Q: The target is the Stage 0 sporulation protein A homolog from Eubacteriales, possibly a single domain of it.

Target sequence: MVNGVLIVDDAAFMRLMLREVLQSADIPVAGEAATGDEGIFKYKSLNPDIVILDLTMPGTDGLNVLRILKSMNKDARVIICSSMGQKEIVKEAIKLGADAFIVKPFHANKVIETVQLVYSKSDV

Starting nanobody sequence: QVQLVESGGGSVQAGGSLRLSCAASGNVSSLFIMGWFRQGPGKEREGVASIIRKISLTYYTDSVKGRFTISQDNAKNTIYLQMNSLKPEDTAMYFCAGGEDDDYEWDDESTYAYWGRGTQVTVSS

Predicted structure:
């Protein structure tokens, strides 16, 4: 885990919670972003291994952020972590190439296990 | 065609743990969702937990949340059900199921085209 995880979520409490959960498992946090535009910028500048992306940020279409990240790097590893778990949202996330999907609320171990799973996914 | 083979059932005292496994073989790349159903004595078969394989999105019935965990090892084409804090009410035949349809309802049997033979779990007081 060289570069760590970028957290993209407009809620400061959620970013703090995710940071603390990841740090408790010795998973580095590369940075945080509160908007989609900031997330895209920091993806370029920080070169994170994984992005945890919320779908419901004000003024931001989170699924479009996923599309943009994947267009910038088809091997970008993106975990969706959102309260929006409706079947239609899930299907669109799969179509756009999401690597995992966690529905809020979640237990800390779900985040850790999912990040570890995505790190271990074959680049095949 | 997909074949599903469950293992790991048995008898355990209340409060105990068991881990079920379901190995998939055949055209496993066609599977969108896999899960566990159970049928207790005199009851209808019900969904327990499911996982959408590509993104590891999981679903649980309310009575098992916090106690059961579904997981997968896609290199082995296997899903697992870790069952902790078992209660006598969890006594049932447990079935592995697999579905190809992305127009899914995770706890609806019609989502799943493939079924294992089942493995018995018995939880005694």
């Amino acid at each position: 885990m060289v570069n760590g995880v970028l957290i993209v979520d407009d809620a400061a409490f959620m970013r703090l919670m995710l940071r603390e959960v990841l740090q408790s498992a010795d998973i580095p946090v590369a940075g945080e972003a509160a908007t989609g535009d900031e997330g895209i910028f920091k993806y370029k500048s920080l070169n994170p291994d994984i992005v945890i992306l919320d779908l419901t940020m004000p003024g931001t279409d989170g699924l479009n952020v996923l599309r943009i990240l994947k267009s910038m790097n088809k091997d970008a590893r993106v975990i969706i972590c959102s309260s929006m778990g409706q079947k239609e949202i899930v299907k669109e996330a799969i179509k756009l190439g999401a690597d995992a999907f966690i529905v809020k609320p979640f237990h800390a171990n779900k985040v850790i296990e999912t990040v570890q799973l995505v790190y271990s996914k074959s680049d095949v | 065609q997909v074949q599903l083979v469950e293992s790991g059932g048995g008898s355990v005292q209340a409060g105990g743990s068991l881990r079920l496994s379901c190995a998939a073989s055949g055209n496993v790349s066609s599977l969108f969702i896999m899960g566990w159903f159970r049928q207790g004595p005199g009851k209808e078969r019900e969904g327990v937990a499911s996982i959408i394989r590509k993104i590891s999105l999981t679903y649980y019935t309310d009575s098992v949340k916090g106690r059961f965990t579904i997981s997968q090892d896609n290199a082995k084409n296997t899903i697992y059900l870790q069952m902790n804090s078992l209660k006598p009410e969890d006594t049932a035949m447990y079935f592995c199921a697999g579905g190809e349809d992305d127009d899914y309802e995770w706890d609806d049997e019609s989502t799943y085209a493939y079924w294992g033979r089942g493995t018995q779990v018995t939880v005694s007081s």

A: Every structure and outcome here is a computed prediction, and none rests on a binding measurement.

Q: Numbering each chain sequentially, what does S to E at position 56 of the nanobody's CDR2 do?

A: Predicted affinity decreases sharply. S56 hydrogen-bonds through its backbone to the target's K110, whereas the glutamate variant has no reliable placement on the target. A charged group may be unwelcome so near the target's nonpolar L117.

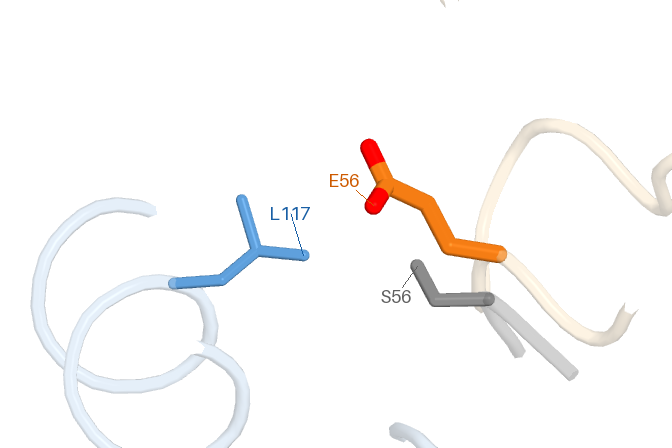
S to E at position 56 near the target's L117, with the old side chain gray, the new one orange and target residues blue. Each close-up shows one of several predicted models, with close polar atoms joined by dashes; the text goes by what most predictions agree on, which may be fewer bonds.

Q: What about L to S at position 57, next along the loop?

A: This variant is far less likely to bind, by the model. L57 rests against the target's V90 and F101, and with serine the model cannot settle on a binding mode. A small polar side chain probably leaves that hydrophobic patch uncovered.

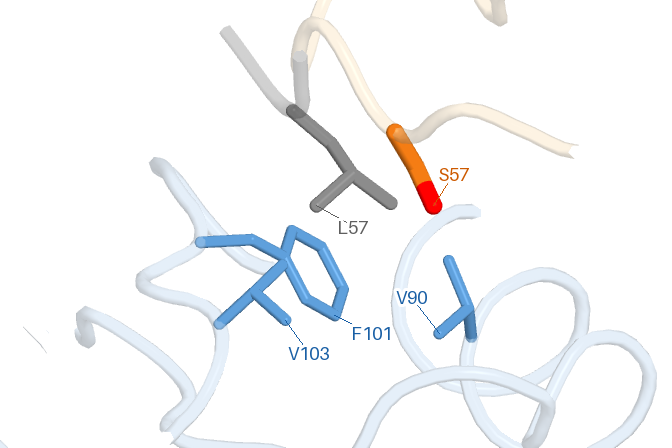
L to S at position 57, with the target's V90, F101 and V103.

Q: How does K to R at position 54, also in CDR2, fare?

A: It ranks worse. The backbone hydrogen bond from K54 to the target's K121 survives, and arginine adds hydrogen bonds to the backbone of the target's I94 and A98. The contacts do not explain the decline, which shows that extra hydrogen bonds need not improve a design.

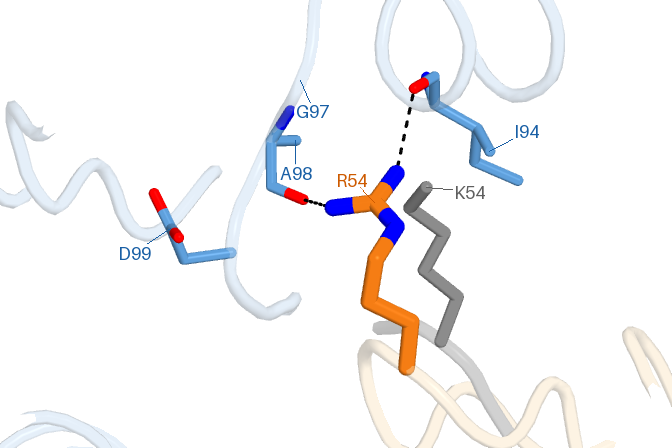
K to R at position 54, with the target's I94, G97, A98 and D99.

Q: And I to V at position 55?

A: The mutation is expected to enhance affinity, and it becomes part of the baseline. I55 lies against the target's I94, A100 and F101, and forms a backbone-to-backbone hydrogen bond with F101, a strand residue. Valine keeps all of this and also touches the target's A98. Still branched and hydrophobic but one carbon smaller, it may sit more snugly between helix and strand.

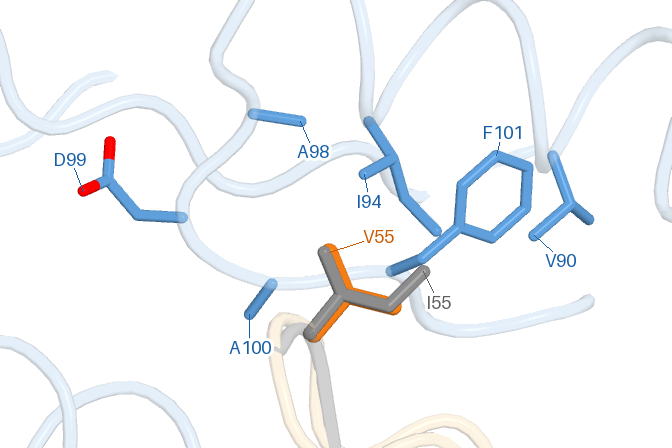
I to V at position 55, with the target's V90, I94, A98, D99, A100 and F101.

Q: In CDR3, what comes of E to P at position 109?

A: Predicted affinity is essentially unchanged, so the baseline keeps glutamate. Neither residue makes a lasting contact with the target, which is probably why losing a charge and stiffening the backbone matter little here.

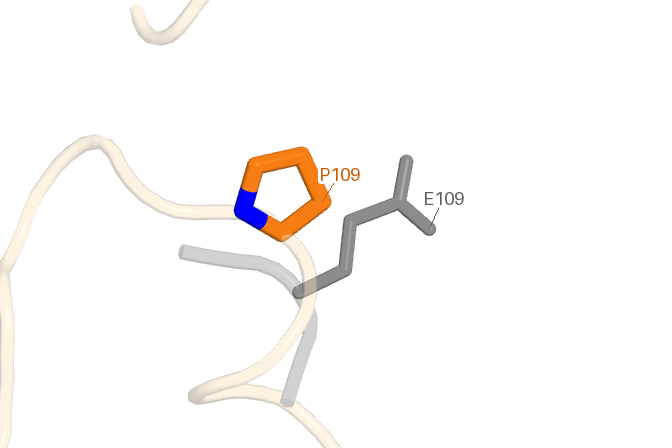
E to P at position 109, with no target residue close enough to be drawn.

Q: What happens with S to G at position 56?

A: The variant ranks below the baseline. Glycine preserves the backbone hydrogen bond to the target's K110, but the neighboring V55 loses touch with the target's A98. Removing the side chain may loosen the loop and unsettle that neighbor.

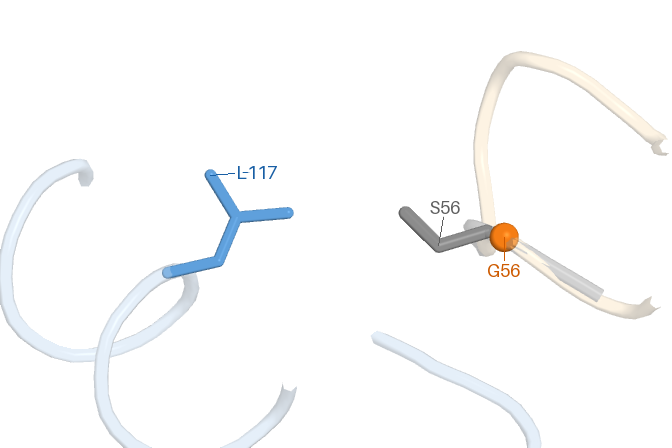
S to G at position 56, with the target's L117.

Q: How about D to Y at position 102 in CDR3?

A: This is expected to reduce affinity greatly. D102 lies against K91 on a target helix, and with tyrosine no dependable complex emerges. A short acidic side chain complements lysine's positive charge, which a bulky, neutral ring presumably cannot do as well.

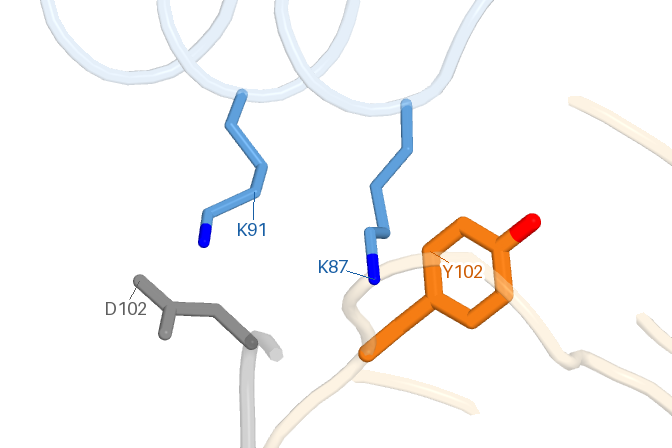
D to Y at position 102, with the variant laid onto the earlier design's pose beside the target's K87 and K91.

Q: And D to Y at position 103 of the nanobody?

A: By the model, binding becomes much less likely. D103 forms a salt bridge with the target's K87, while the tyrosine variant cannot be positioned with any certainty. Losing that charge pairing is a plausible cause, though the added bulk could contribute.

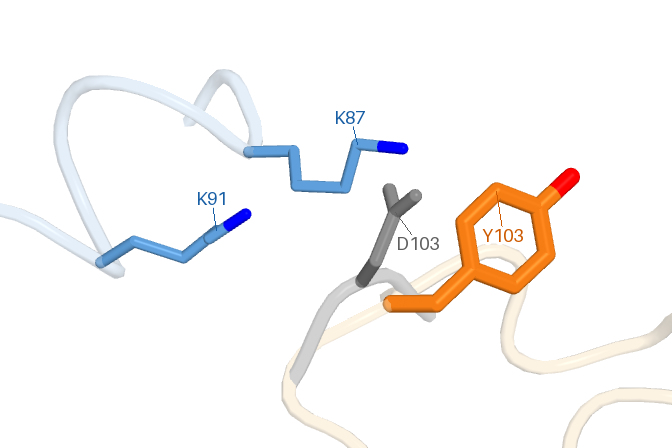
D to Y at position 103, with the variant laid onto the earlier design's pose beside the target's K87 and K91.

Q: What does Y to H at position 104 do?

A: It ranks far worse. Y104 leans on the target's K87 and hydrogen-bonds to it through the backbone, but histidine only grazes that lysine. Nearby, D103 trades its salt bridge with K87 for a backbone hydrogen bond, and D102 gains a backbone hydrogen bond to the target's K91. The larger tyrosine ring may both cover the lysine's hydrocarbon stem and hold the loop in place for charge pairing.

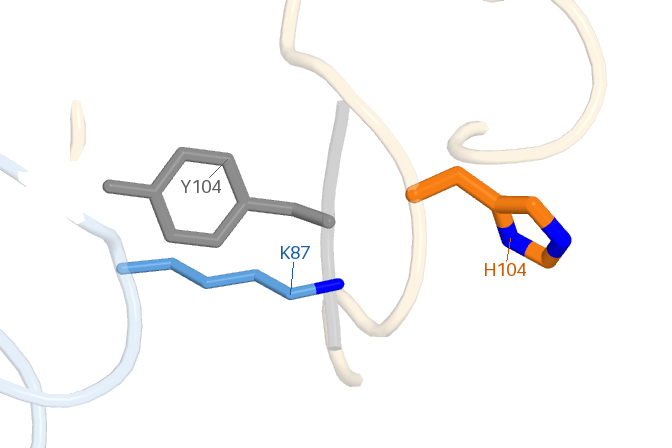
Y to H at position 104, with the old binder laid onto the new pose beside the target's K87.

Q: What is the effect of S to M at position 56?

A: Predicted affinity increases, and methionine joins V55 in the baseline. The backbone hydrogen bond to the target's K110 remains, and the side chain now reaches L117 on the same helix. A long, flexible, nonpolar group seems to suit this surface. That reading also fits glycine, which has nothing to reach with, and glutamate, which has length but carries a charge.

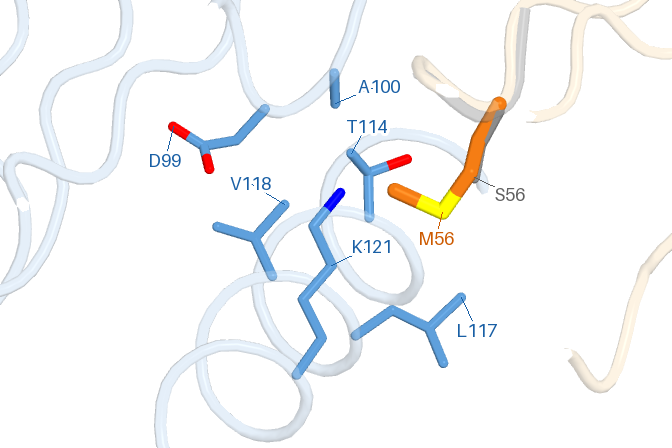
S to M at position 56, with the target's D99, A100, T114, L117, V118 and K121.

Q: What about V to Y at position 55?

A: A large decrease in affinity is predicted. Tyrosine still contacts the target's I94, A100 and F101, and hydrogen-bonds to the backbone of A98, but valine's backbone pairing with F101 is gone and the nanobody shifts. M56 loses the target's K110 and L117, and K54 loses a contact it has by now made with I94. Y104 gains contacts with the target's K91 and I94, apparently too little to compensate. The ring is probably too large for this site.

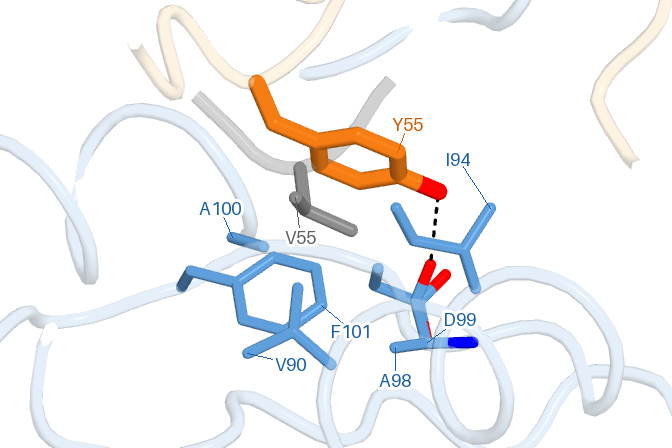
V to Y at position 55, with the target's V90, I94, A98, D99, A100 and F101.

Q: In CDR1, how does F to L at position 32 fare?

A: The variant is less likely to bind, by the model. F32 sits against the target's I94, which leucine hardly reaches, although D102 picks up a backbone hydrogen bond to the target's K91. Both side chains are hydrophobic, so the ring's greater reach and broad face seem to be what matters.

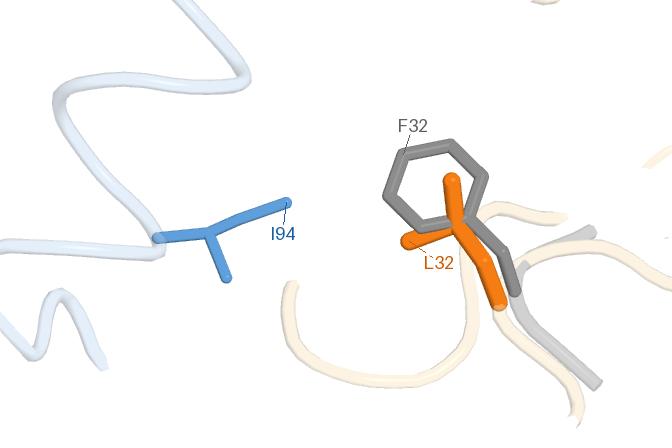
F to L at position 32, with the target's I94.

Q: And V to N at position 55?

A: It ranks much worse. Valine nestles among the target's I94, A98, A100 and F101, whereas asparagine leaves the model without a trustworthy arrangement of the chains. The two are similar in size, so the likely problem is burying a polar amide among nonpolar side chains.

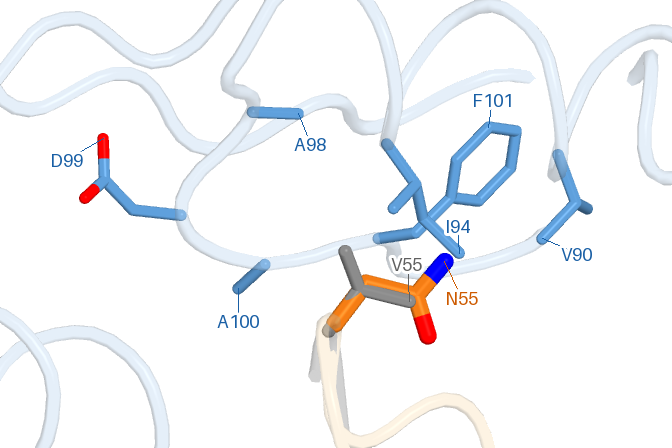
V to N at position 55, with the variant laid onto the earlier design's pose among the target's V90, I94, A98, D99, A100 and F101.

Q: What comes of L to G at position 57?

A: Predicted affinity decreases steeply. In the baseline, L57 covers the target's V90, F101 and V103, and with glycine the placement of the nanobody becomes uncertain. Together with the serine variant, this suggests that the patch needs a substantial hydrophobic side chain.

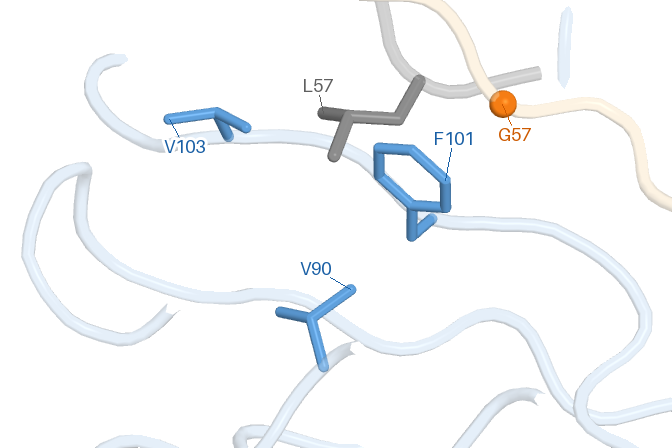
L to G at position 57, with the target's V90, F101 and V103.

Q: How about K to I at position 54?

A: The mutation is expected to reduce affinity. Lysine and isoleucine both rest on the target's I94, so the contacts offer no clear explanation. Lysine ranks above both arginine and isoleucine, so neither positive charge nor hydrophobic contact alone seems to account for the preference.

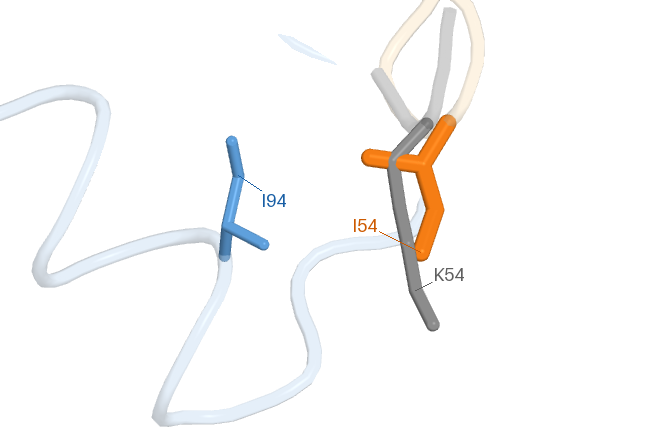
K to I at position 54, with the target's I94.

Q: What does T to I at position 58 in CDR2 do?

A: This variant ranks worse than the baseline. Threonine only brushes the target's K110, and isoleucine only brushes its M84, but other contacts rearrange. K54 loses the target's I94, V55 loses A98 and L57 loses V90. Meanwhile V55 gains the target's D99, and Y104 gains contact and a backbone hydrogen bond with its K91. The cost may be indirect, through disturbed hydrophobic packing along CDR2.

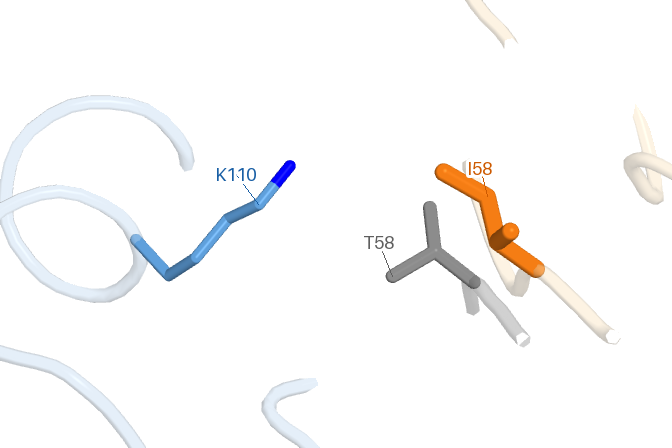
T to I at position 58, with the target's K110.

Q: Which design is best overall?

A: The best carries I to V at position 55 and S to M at position 56. It ranks far better than the start, and its interface is predicted with confidence.

Final nanobody sequence: QVQLVESGGGSVQAGGSLRLSCAASGNVSSLFIMGWFRQGPGKEREGVASIIRKVMLTYYTDSVKGRFTISQDNAKNTIYLQMNSLKPEDTAMYFCAGGEDDDYEWDDESTYAYWGRGTQVTVSS

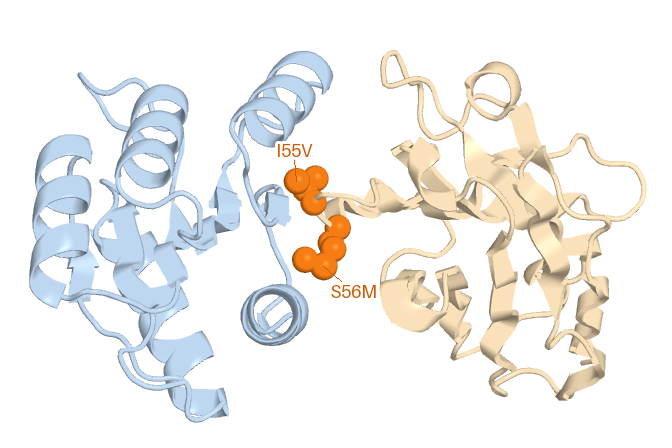
The whole final complex, with the target pale blue, the nanobody pale orange and the side chains that differ from the start as orange spheres.

Q: What does this target want from a binder?

A: The predictions favor a closely fitted hydrophobic CDR2 alongside an acidic CDR3. Position 55 does best with compact, nonpolar valine, which fits against the target's I94, A98, A100 and F101 while pairing with the backbone of F101. Position 56 favors methionine, reaching the target's L117 while its backbone bonds to K110. Position 57 favors leucine over the target's V90, F101 and V103. Around the target's I94, phenylalanine is preferred at position 32 and lysine at 54, while threonine is preferred at 58, on the edge of the interface.

In CDR3, the predictions favor negative charges facing the target's lysines. D102 forms a salt bridge with K91, and D103 and E105 do so with K87, although E105 is never varied. Tyrosine at position 104 adds a large ring against K87.

The predictions disfavor a bulky ring or polar amide at 55, glutamate or glycine at 56, small side chains at 57, smaller replacements for the rings at 32 and 104, and tyrosine in place of either aspartate at 102 or 103.